The target was an ArsR family transcriptional regulator from Thermoprotei.

Target sequence: MVLKISKSNILKIILDELEEAGGAMRDKDLFEILRRDIPDLSMKEFIRYLLILEFNGCIDVSTIGENLRAVNLIKKCQEKEESSSEEES

Starting nanobody, numbered sequentially along the chain: QVQLQESGGGLVQPGGSLRLSCAASGRTYGIILMSWFRQAPGKEREFVAVAFIAFPVQFYADSVQGRFTVSRDDAKNTVYLQMNSLKPEDTAVYYCAINVRRSYGEEEMYWGQGTQVTVSS

A model of the two together, with the target as the first chain:
């Protein structure tokens, strides 16, 4: 039986994995970790999730080499979460 | 805009060590990562190592993992590559690169001129 993990849960997993790794990971390493929980995750779907997080200001994606991209957290997304829990207005 | 100057290359015997330096000058605000690449004769340029400015995180190519160490001196805008246990396969021109982000979505990459490393008995 294959369970489909919701989009919002996958985005949270990505952010949590980045935090555990010290704030940055190679895209390939992050993809492999996600595939452990989501065996049918395609690279195209993974790239779409990264784009969503980047658009929302939660991560940066840097192209370093032909086959190397790095993904890193940015404080904007974390600061928003902290502000929401304490003060929203 | 930004100029990169590598130094520290040379000729060394197998098993030896070298330390490369790369100093950034000019408009250096916004550097987010500094990296090393190498290009052996007849081969494509390949990634070696990267260090992030804001995170204590480094990545290495599998071929150099455990032998090479990347580090930085932020006061000098300089990245270093300590190369230990050198092998003939490490012979290449080594290039420094930086990624600079001035504003969201605007990331630029700058390259040094390269420094030759030759590992030969």

Nothing was measured in a lab: every structure and outcome came from a computer prediction.

The first variant changed the binder's F to P at position 52 and Y to D at position 104, and was predicted to underperform the starting design by far. In CDR2, F52 had rested against target A24 and A70, while Y104 in CDR3 had hydrogen bonded to the backbone of target E54. The variant could not be placed reliably, and neither change could be blamed alone. The starting design remained the incumbent, the best so far.

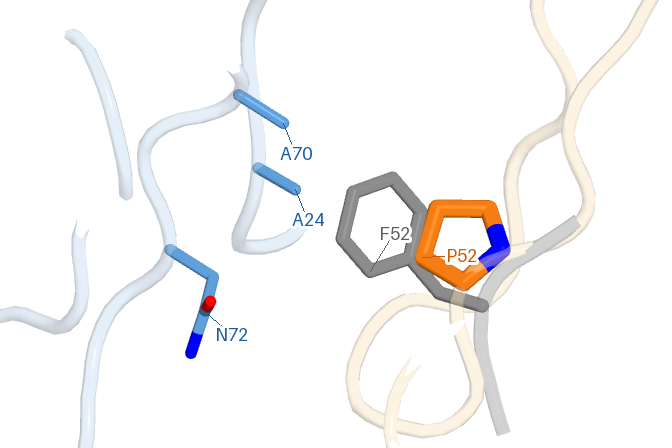
F to P at position 52, overlaid on the earlier pose, with the old side chain gray, the new one orange and target A24, A70 and N72 blue. Here and below, any dashes link polar atoms that lie close in one sampled model; the description keeps to bonds found in a majority of the models.

Binding was modelled for F to R at position 52 alone, which hurt it severely. Arginine brought a flexible, charged chain to where a ring had covered small nonpolar side chains on the target's strands. No dependable pose emerged, perhaps because those alanines offered nothing to balance a charge.

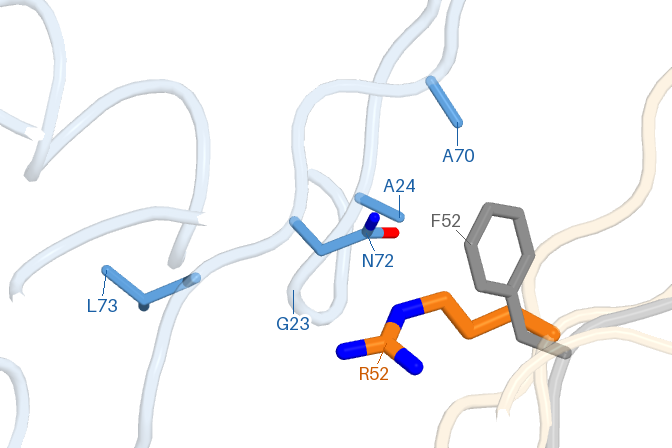
F to R at position 52, beside target G23, A24, A70, N72 and L73.

Predicted affinity following F to E at position 52 fell far below the incumbent's. The ring's contacts with target A24 and A70 gave way to an uncertain placement. Since both charges fared badly, losing the ring seemed a likelier cause than the sign of the charge.

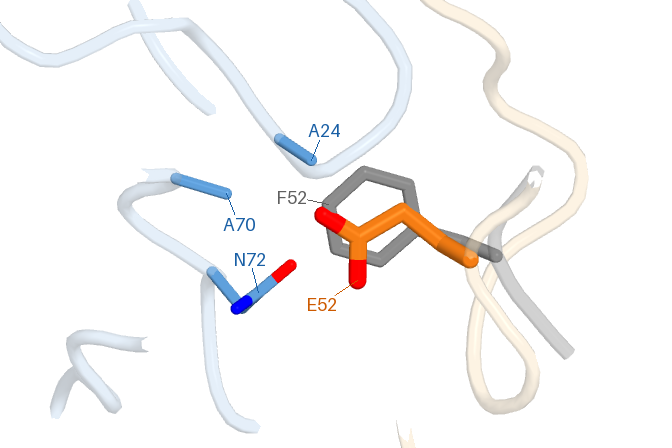
F to E at position 52, near target A24, A70 and N72.

Next came L to P at position 33, a large predicted regression from the incumbent. This CDR1 leucine had joined binder F37, F47, V50 and M109 around target I64. Proline may have both thinned that hydrophobic cluster and distorted the backbone, although the modelled complex was too uncertain to tell.

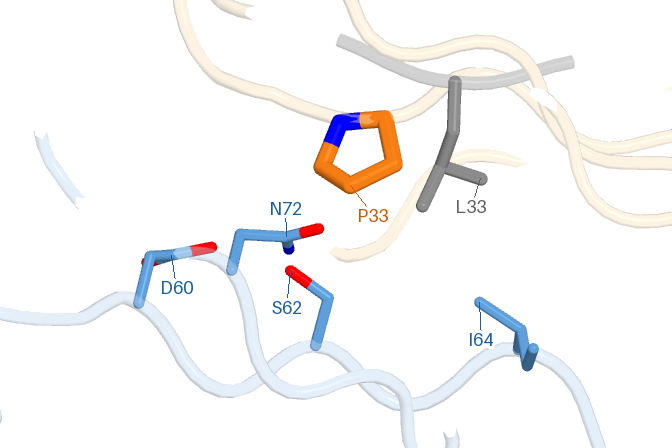
L to P at position 33, with target D60, S62, I64 and N72.

The change under evaluation was then F to N at position 52, and the result was predicted to bind far more loosely than the incumbent. Its position on the target was unresolved. Asparagine is neutral, so even an uncharged polar group apparently could not replace the ring against target A24 and A70.

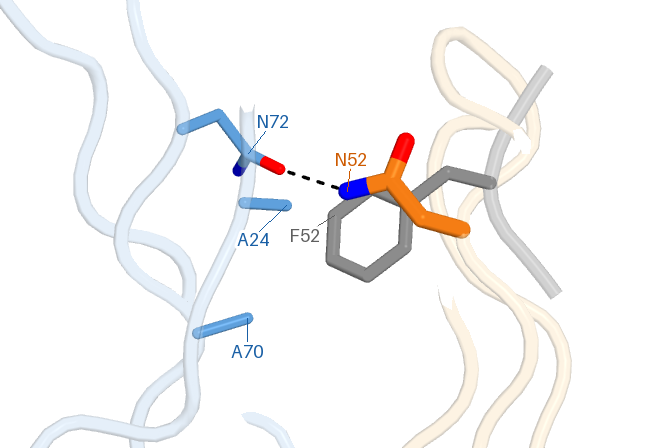
F to N at position 52, alongside target A24, A70 and N72.

With F to Y at position 59 and R to T at position 101, predicted binding deteriorated sharply. Binder F59 had lain along the target strand at A24, M25 and R26, and R101 had formed a salt bridge with target D60. Threonine could not supply that charge pairing, a plausible cost, but the changes came together and yielded no trustworthy pose.

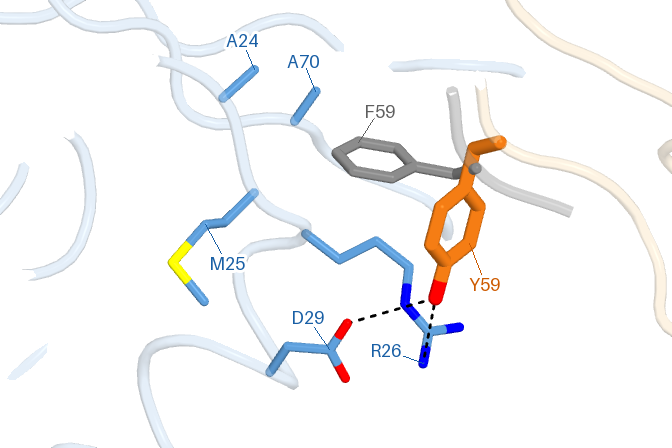
F to Y at position 59, near target A24, M25, R26, D29 and A70.

The binder with F to L at position 52 was predicted to fall far short of the incumbent, and could not be positioned with confidence. Leucine preserved hydrophobic character, so this result suggested that the surface at target A24 and A70 called for the size or flat shape of phenylalanine as well.

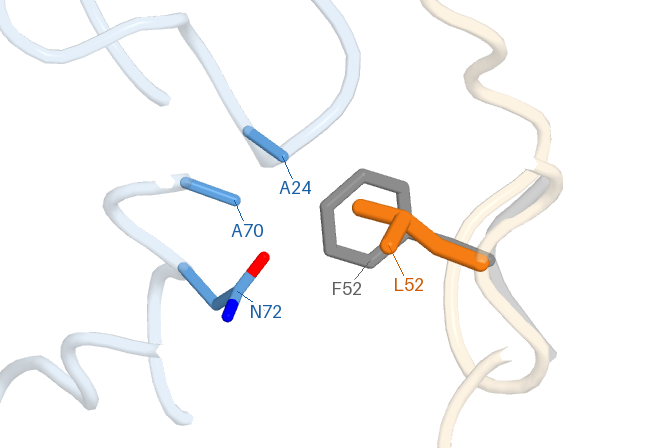
F to L at position 52, facing target A24, A70 and N72.

Binding was computed for N to R at position 99 with E to Q at position 107, which helped it greatly. Both CDR3 residues faced the target strand running from D60 to G65. R99 kept the hydrogen bond to the backbone of target T63 and added contact with S62. Q107 kept the bond to target S62 and gained one to the backbone of V61, possibly because an amide can donate a hydrogen bond where a carboxylate cannot.

Elsewhere, binder I32, R101 and Y104 gained contact with target D60, I74 and F55, respectively, while binder F37 left target G65 and binder F59 left target A24. The two changes shared the credit and entered the new incumbent.

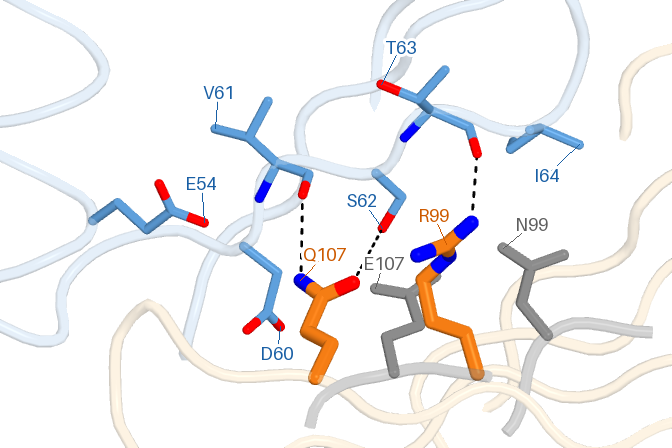
N to R at position 99 and E to Q at position 107, along target D60 through I64.

Following F to N at binder position 55, predicted affinity increased over the incumbent's. The CDR2 phenylalanine had leaned on target G22, G23, N72 and L73. Asparagine stayed against G23 and hydrogen bonded to N72 and the backbones of G23 and L73, while binder F59 regained target A24. The accessible backbone here appeared to reward a hydrogen bonding partner. This change was carried forward.

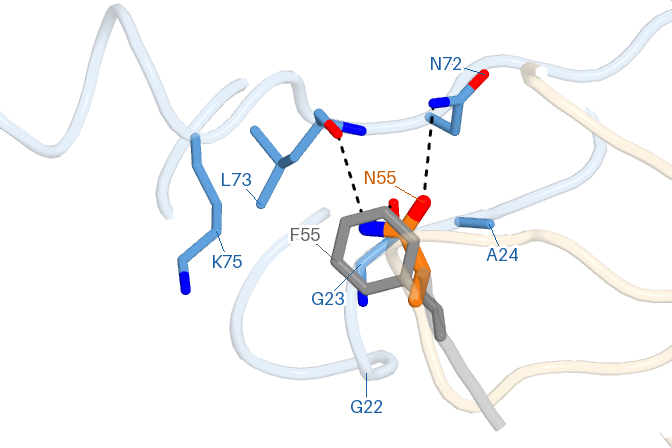
F to N at position 55, among target G22, G23, N72 and L73.

The next variant combined F to N at position 52, V to Y at position 57, F to D at position 59 and Y to D at position 104: a steep predicted regression, with no credible pose. The three CDR2 residues had covered the patch around target A24. Binder Y104 had by now been touching target F55, G57, I74 and K76, with a hydrogen bond to K76. N52 had already been damaging alone, but the others may have contributed.

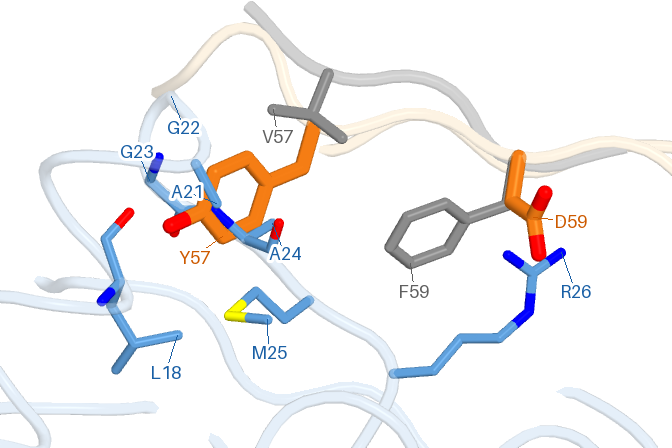
V to Y at position 57 and F to D at position 59, overlaid on the earlier pose near target A21 through R26.

Evaluated together, I to V at position 32, L to I at position 33, F to Y at position 59 and R to Q at position 101 gave a far looser predicted binder than the incumbent. Binder I32 and L33 had touched target D60 and I64, respectively, and F59 the strand around target M25. Glutamine gave up the charge behind the D60 salt bridge, but without a reliable structure that remained only one possible explanation.

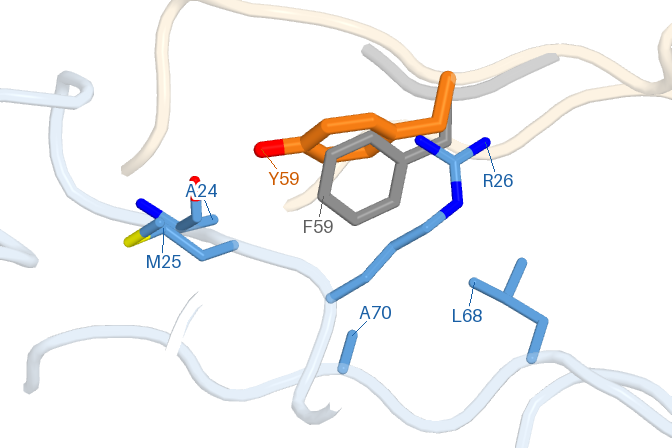
F to Y at position 59, overlaid on the earlier pose beside target A24, M25, R26, L68 and A70.

For Y to Q at position 104, predicted binding deteriorated relative to the incumbent. Glutamine still met F55 on the target helix but lost tyrosine's contacts with target G57, I74 and K76, including the hydrogen bond. With nothing else changed to compensate, the smaller footprint probably accounted for the decline.

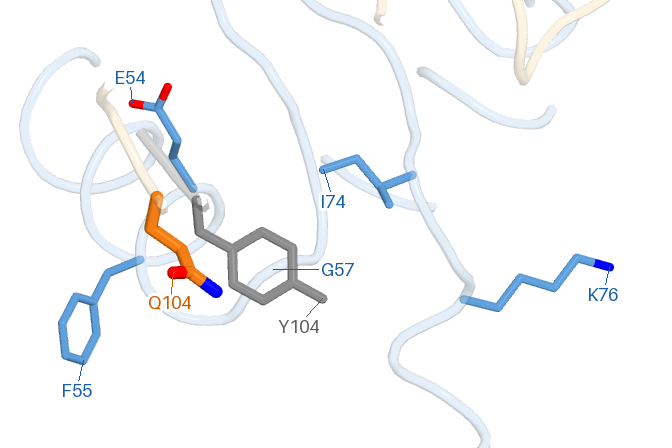
Y to Q at position 104, with target E54, F55, G57, I74 and K76.

The binder with L to F at position 33, I to V at position 53, Y to P at position 104 and M to Q at position 109 was predicted to outbind the incumbent. F33 retained target I64 and extended to S62, whereas P104 kept only target F55. Positions 53 and 109 had no consistent target contact just before or after. Binder F52 lost target A70, F59 lost target A24, and N55 lost its bond to target N72.

The broader ring at position 33 might have offset these losses, though the contacts did not fully explain the gain. All four changes passed into the incumbent.

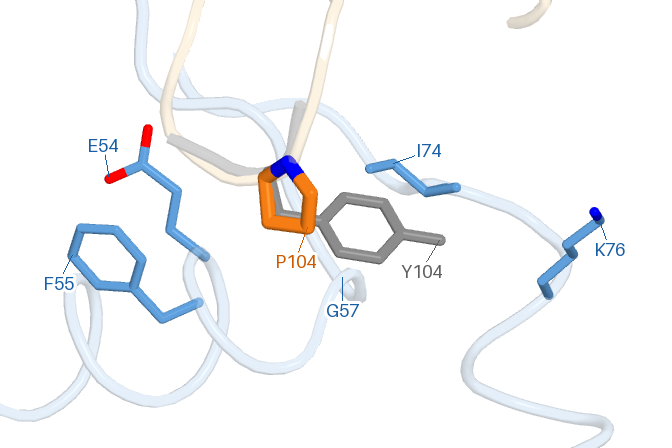
Y to P at position 104, near target E54, F55, G57, I74 and K76.

Binding was modelled for R to S at position 99 with Q to G at position 107, which hurt it badly. Neither small residue engaged the target consistently, and the hydrogen bonds to target V61, S62 and T63 disappeared. Binder F47, F52 and N55 picked up contacts with target G65, I64 and N72, respectively, but these apparently could not replace side chains long enough to reach the strand.

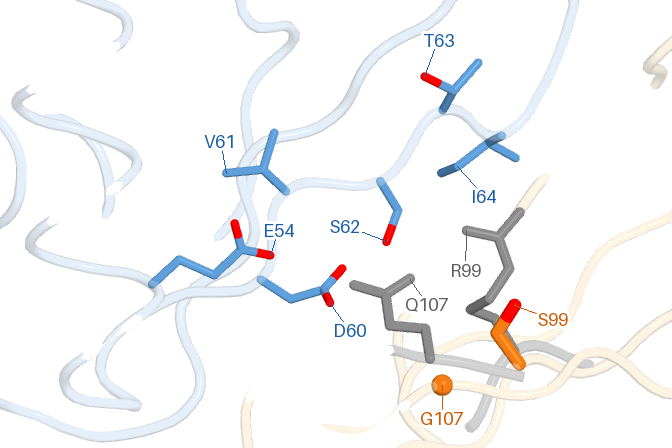
R to S at position 99 and Q to G at position 107, beside target D60 through I64.

Computed affinity after I to K at position 32 decreased greatly from the incumbent's. In CDR1, isoleucine had simply touched target D60; lysine formed a salt bridge with it and a hydrogen bond to target S62. Binder F52 and N55 also gained contacts. However, binder R101 lost both its D60 salt bridge and target I74, and P104 lost target F55. Lysine seemed to compete for the aspartate, displacing a more valuable CDR3 arrangement.

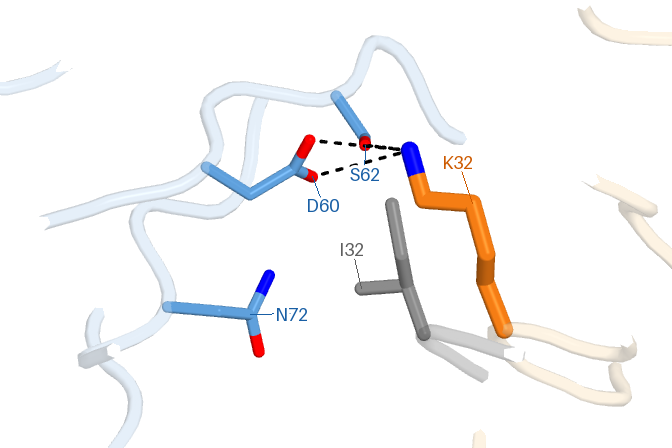
I to K at position 32, with target D60, S62 and N72.

Then came N to Y at position 55, F to L at position 59, R to L at position 99 and R to G at position 101, together a large predicted step down. The old residues had held target G23, M25 and R26 through CDR2, and T63, D60 and I74 through CDR3. Disturbing both regions may explain why no convincing complex emerged, but individual effects were inseparable.

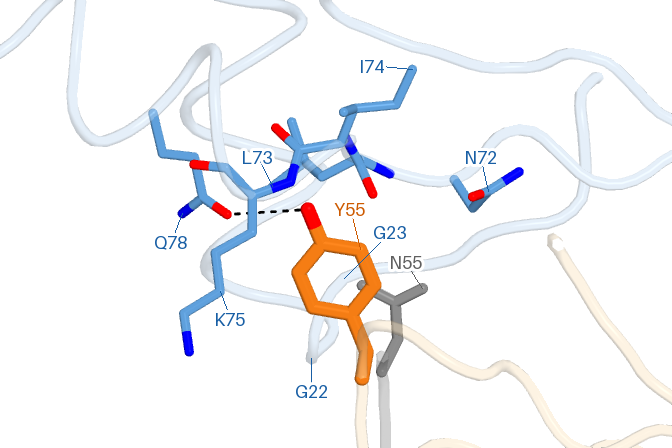
N to Y at position 55, near target G22, G23, N72, L73 and Q78.

When N to Y at position 55 was paired with P to A at position 104, the binder was predicted to hold about as tightly as the incumbent. Y55 touched target G22, G23 and L73, exchanging a backbone hydrogen bond at G23 for one at L73. Alanine, like proline, met target F55. Binder F59 gained target L68, and V57 lost target G22. These trades appeared to balance, and neither change was kept.

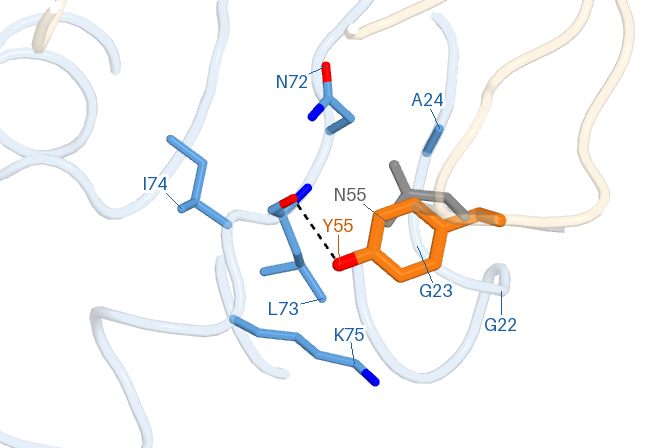
N to Y at position 55, among target G22, G23, A24, N72 and L73.

With F to L at position 33 and F to Y at position 59, predicted binding weakened against the incumbent. Leucine kept target I64 but gave up S62. Y59 retained target M25 and R26 and added a hydrogen bond to the R26 backbone, while binder F52 regained target A70. The decline fitted a useful role for the ring at position 33, although a cost from the tyrosine hydroxyl could not be excluded.

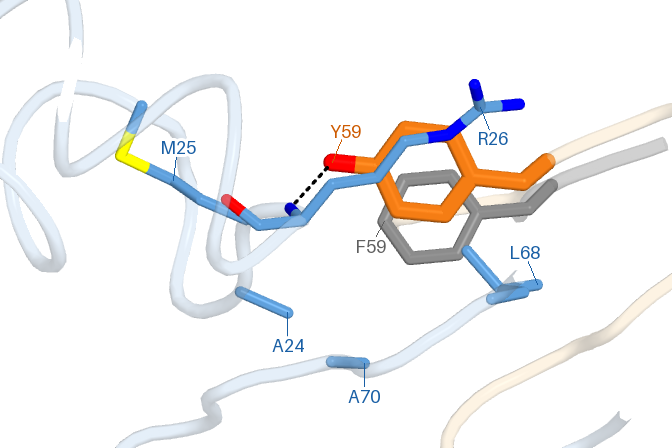
F to Y at position 59, alongside target A24, M25, R26, L68 and A70.

The best design overall was therefore the incumbent carrying F33, V53, N55, R99, P104, Q107 and Q109. Its interface was modelled with confidence, and it was predicted to bind far better than the starting nanobody.

Final sequence: QVQLQESGGGLVQPGGSLRLSCAASGRTYGIIFMSWFRQAPGKEREFVAVAFVANPVQFYADSVQGRFTVSRDDAKNTVYLQMNSLKPEDTAVYYCAIRVRRSPGEQEQYWGQGTQVTVSS

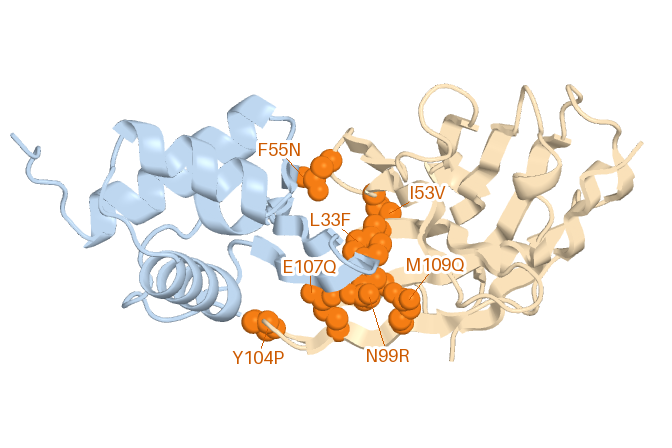
The whole final complex, with the target pale blue, the binder pale orange and side chains that differ from the start as orange spheres.

The predictions favored a binder that surrounded target I64 with hydrophobic side chains, here F33, F37, F47 and V50, and hydrogen bonded to the same strand through long polar ones, the pair R99 and Q107. They also favored keeping binder R101 paired with target D60, beside a nonpolar I32, although R101 was never changed alone. On the patch spanning target G22 to R26, binder F52, V57 and F59 supplied nonpolar cover, with the clearest evidence for phenylalanine at position 52. Binder position 55 appeared to suit a residue that hydrogen bonded to the target backbone. Position 104 accepted compact proline or alanine against target F55, at least alongside other changes.

The choices to avoid, by these predictions, were charged, polar or aliphatic replacements for binder F52, proline at position 33, a competing lysine at position 32, glutamine in place of Y104, and shortening positions 99 and 107 together.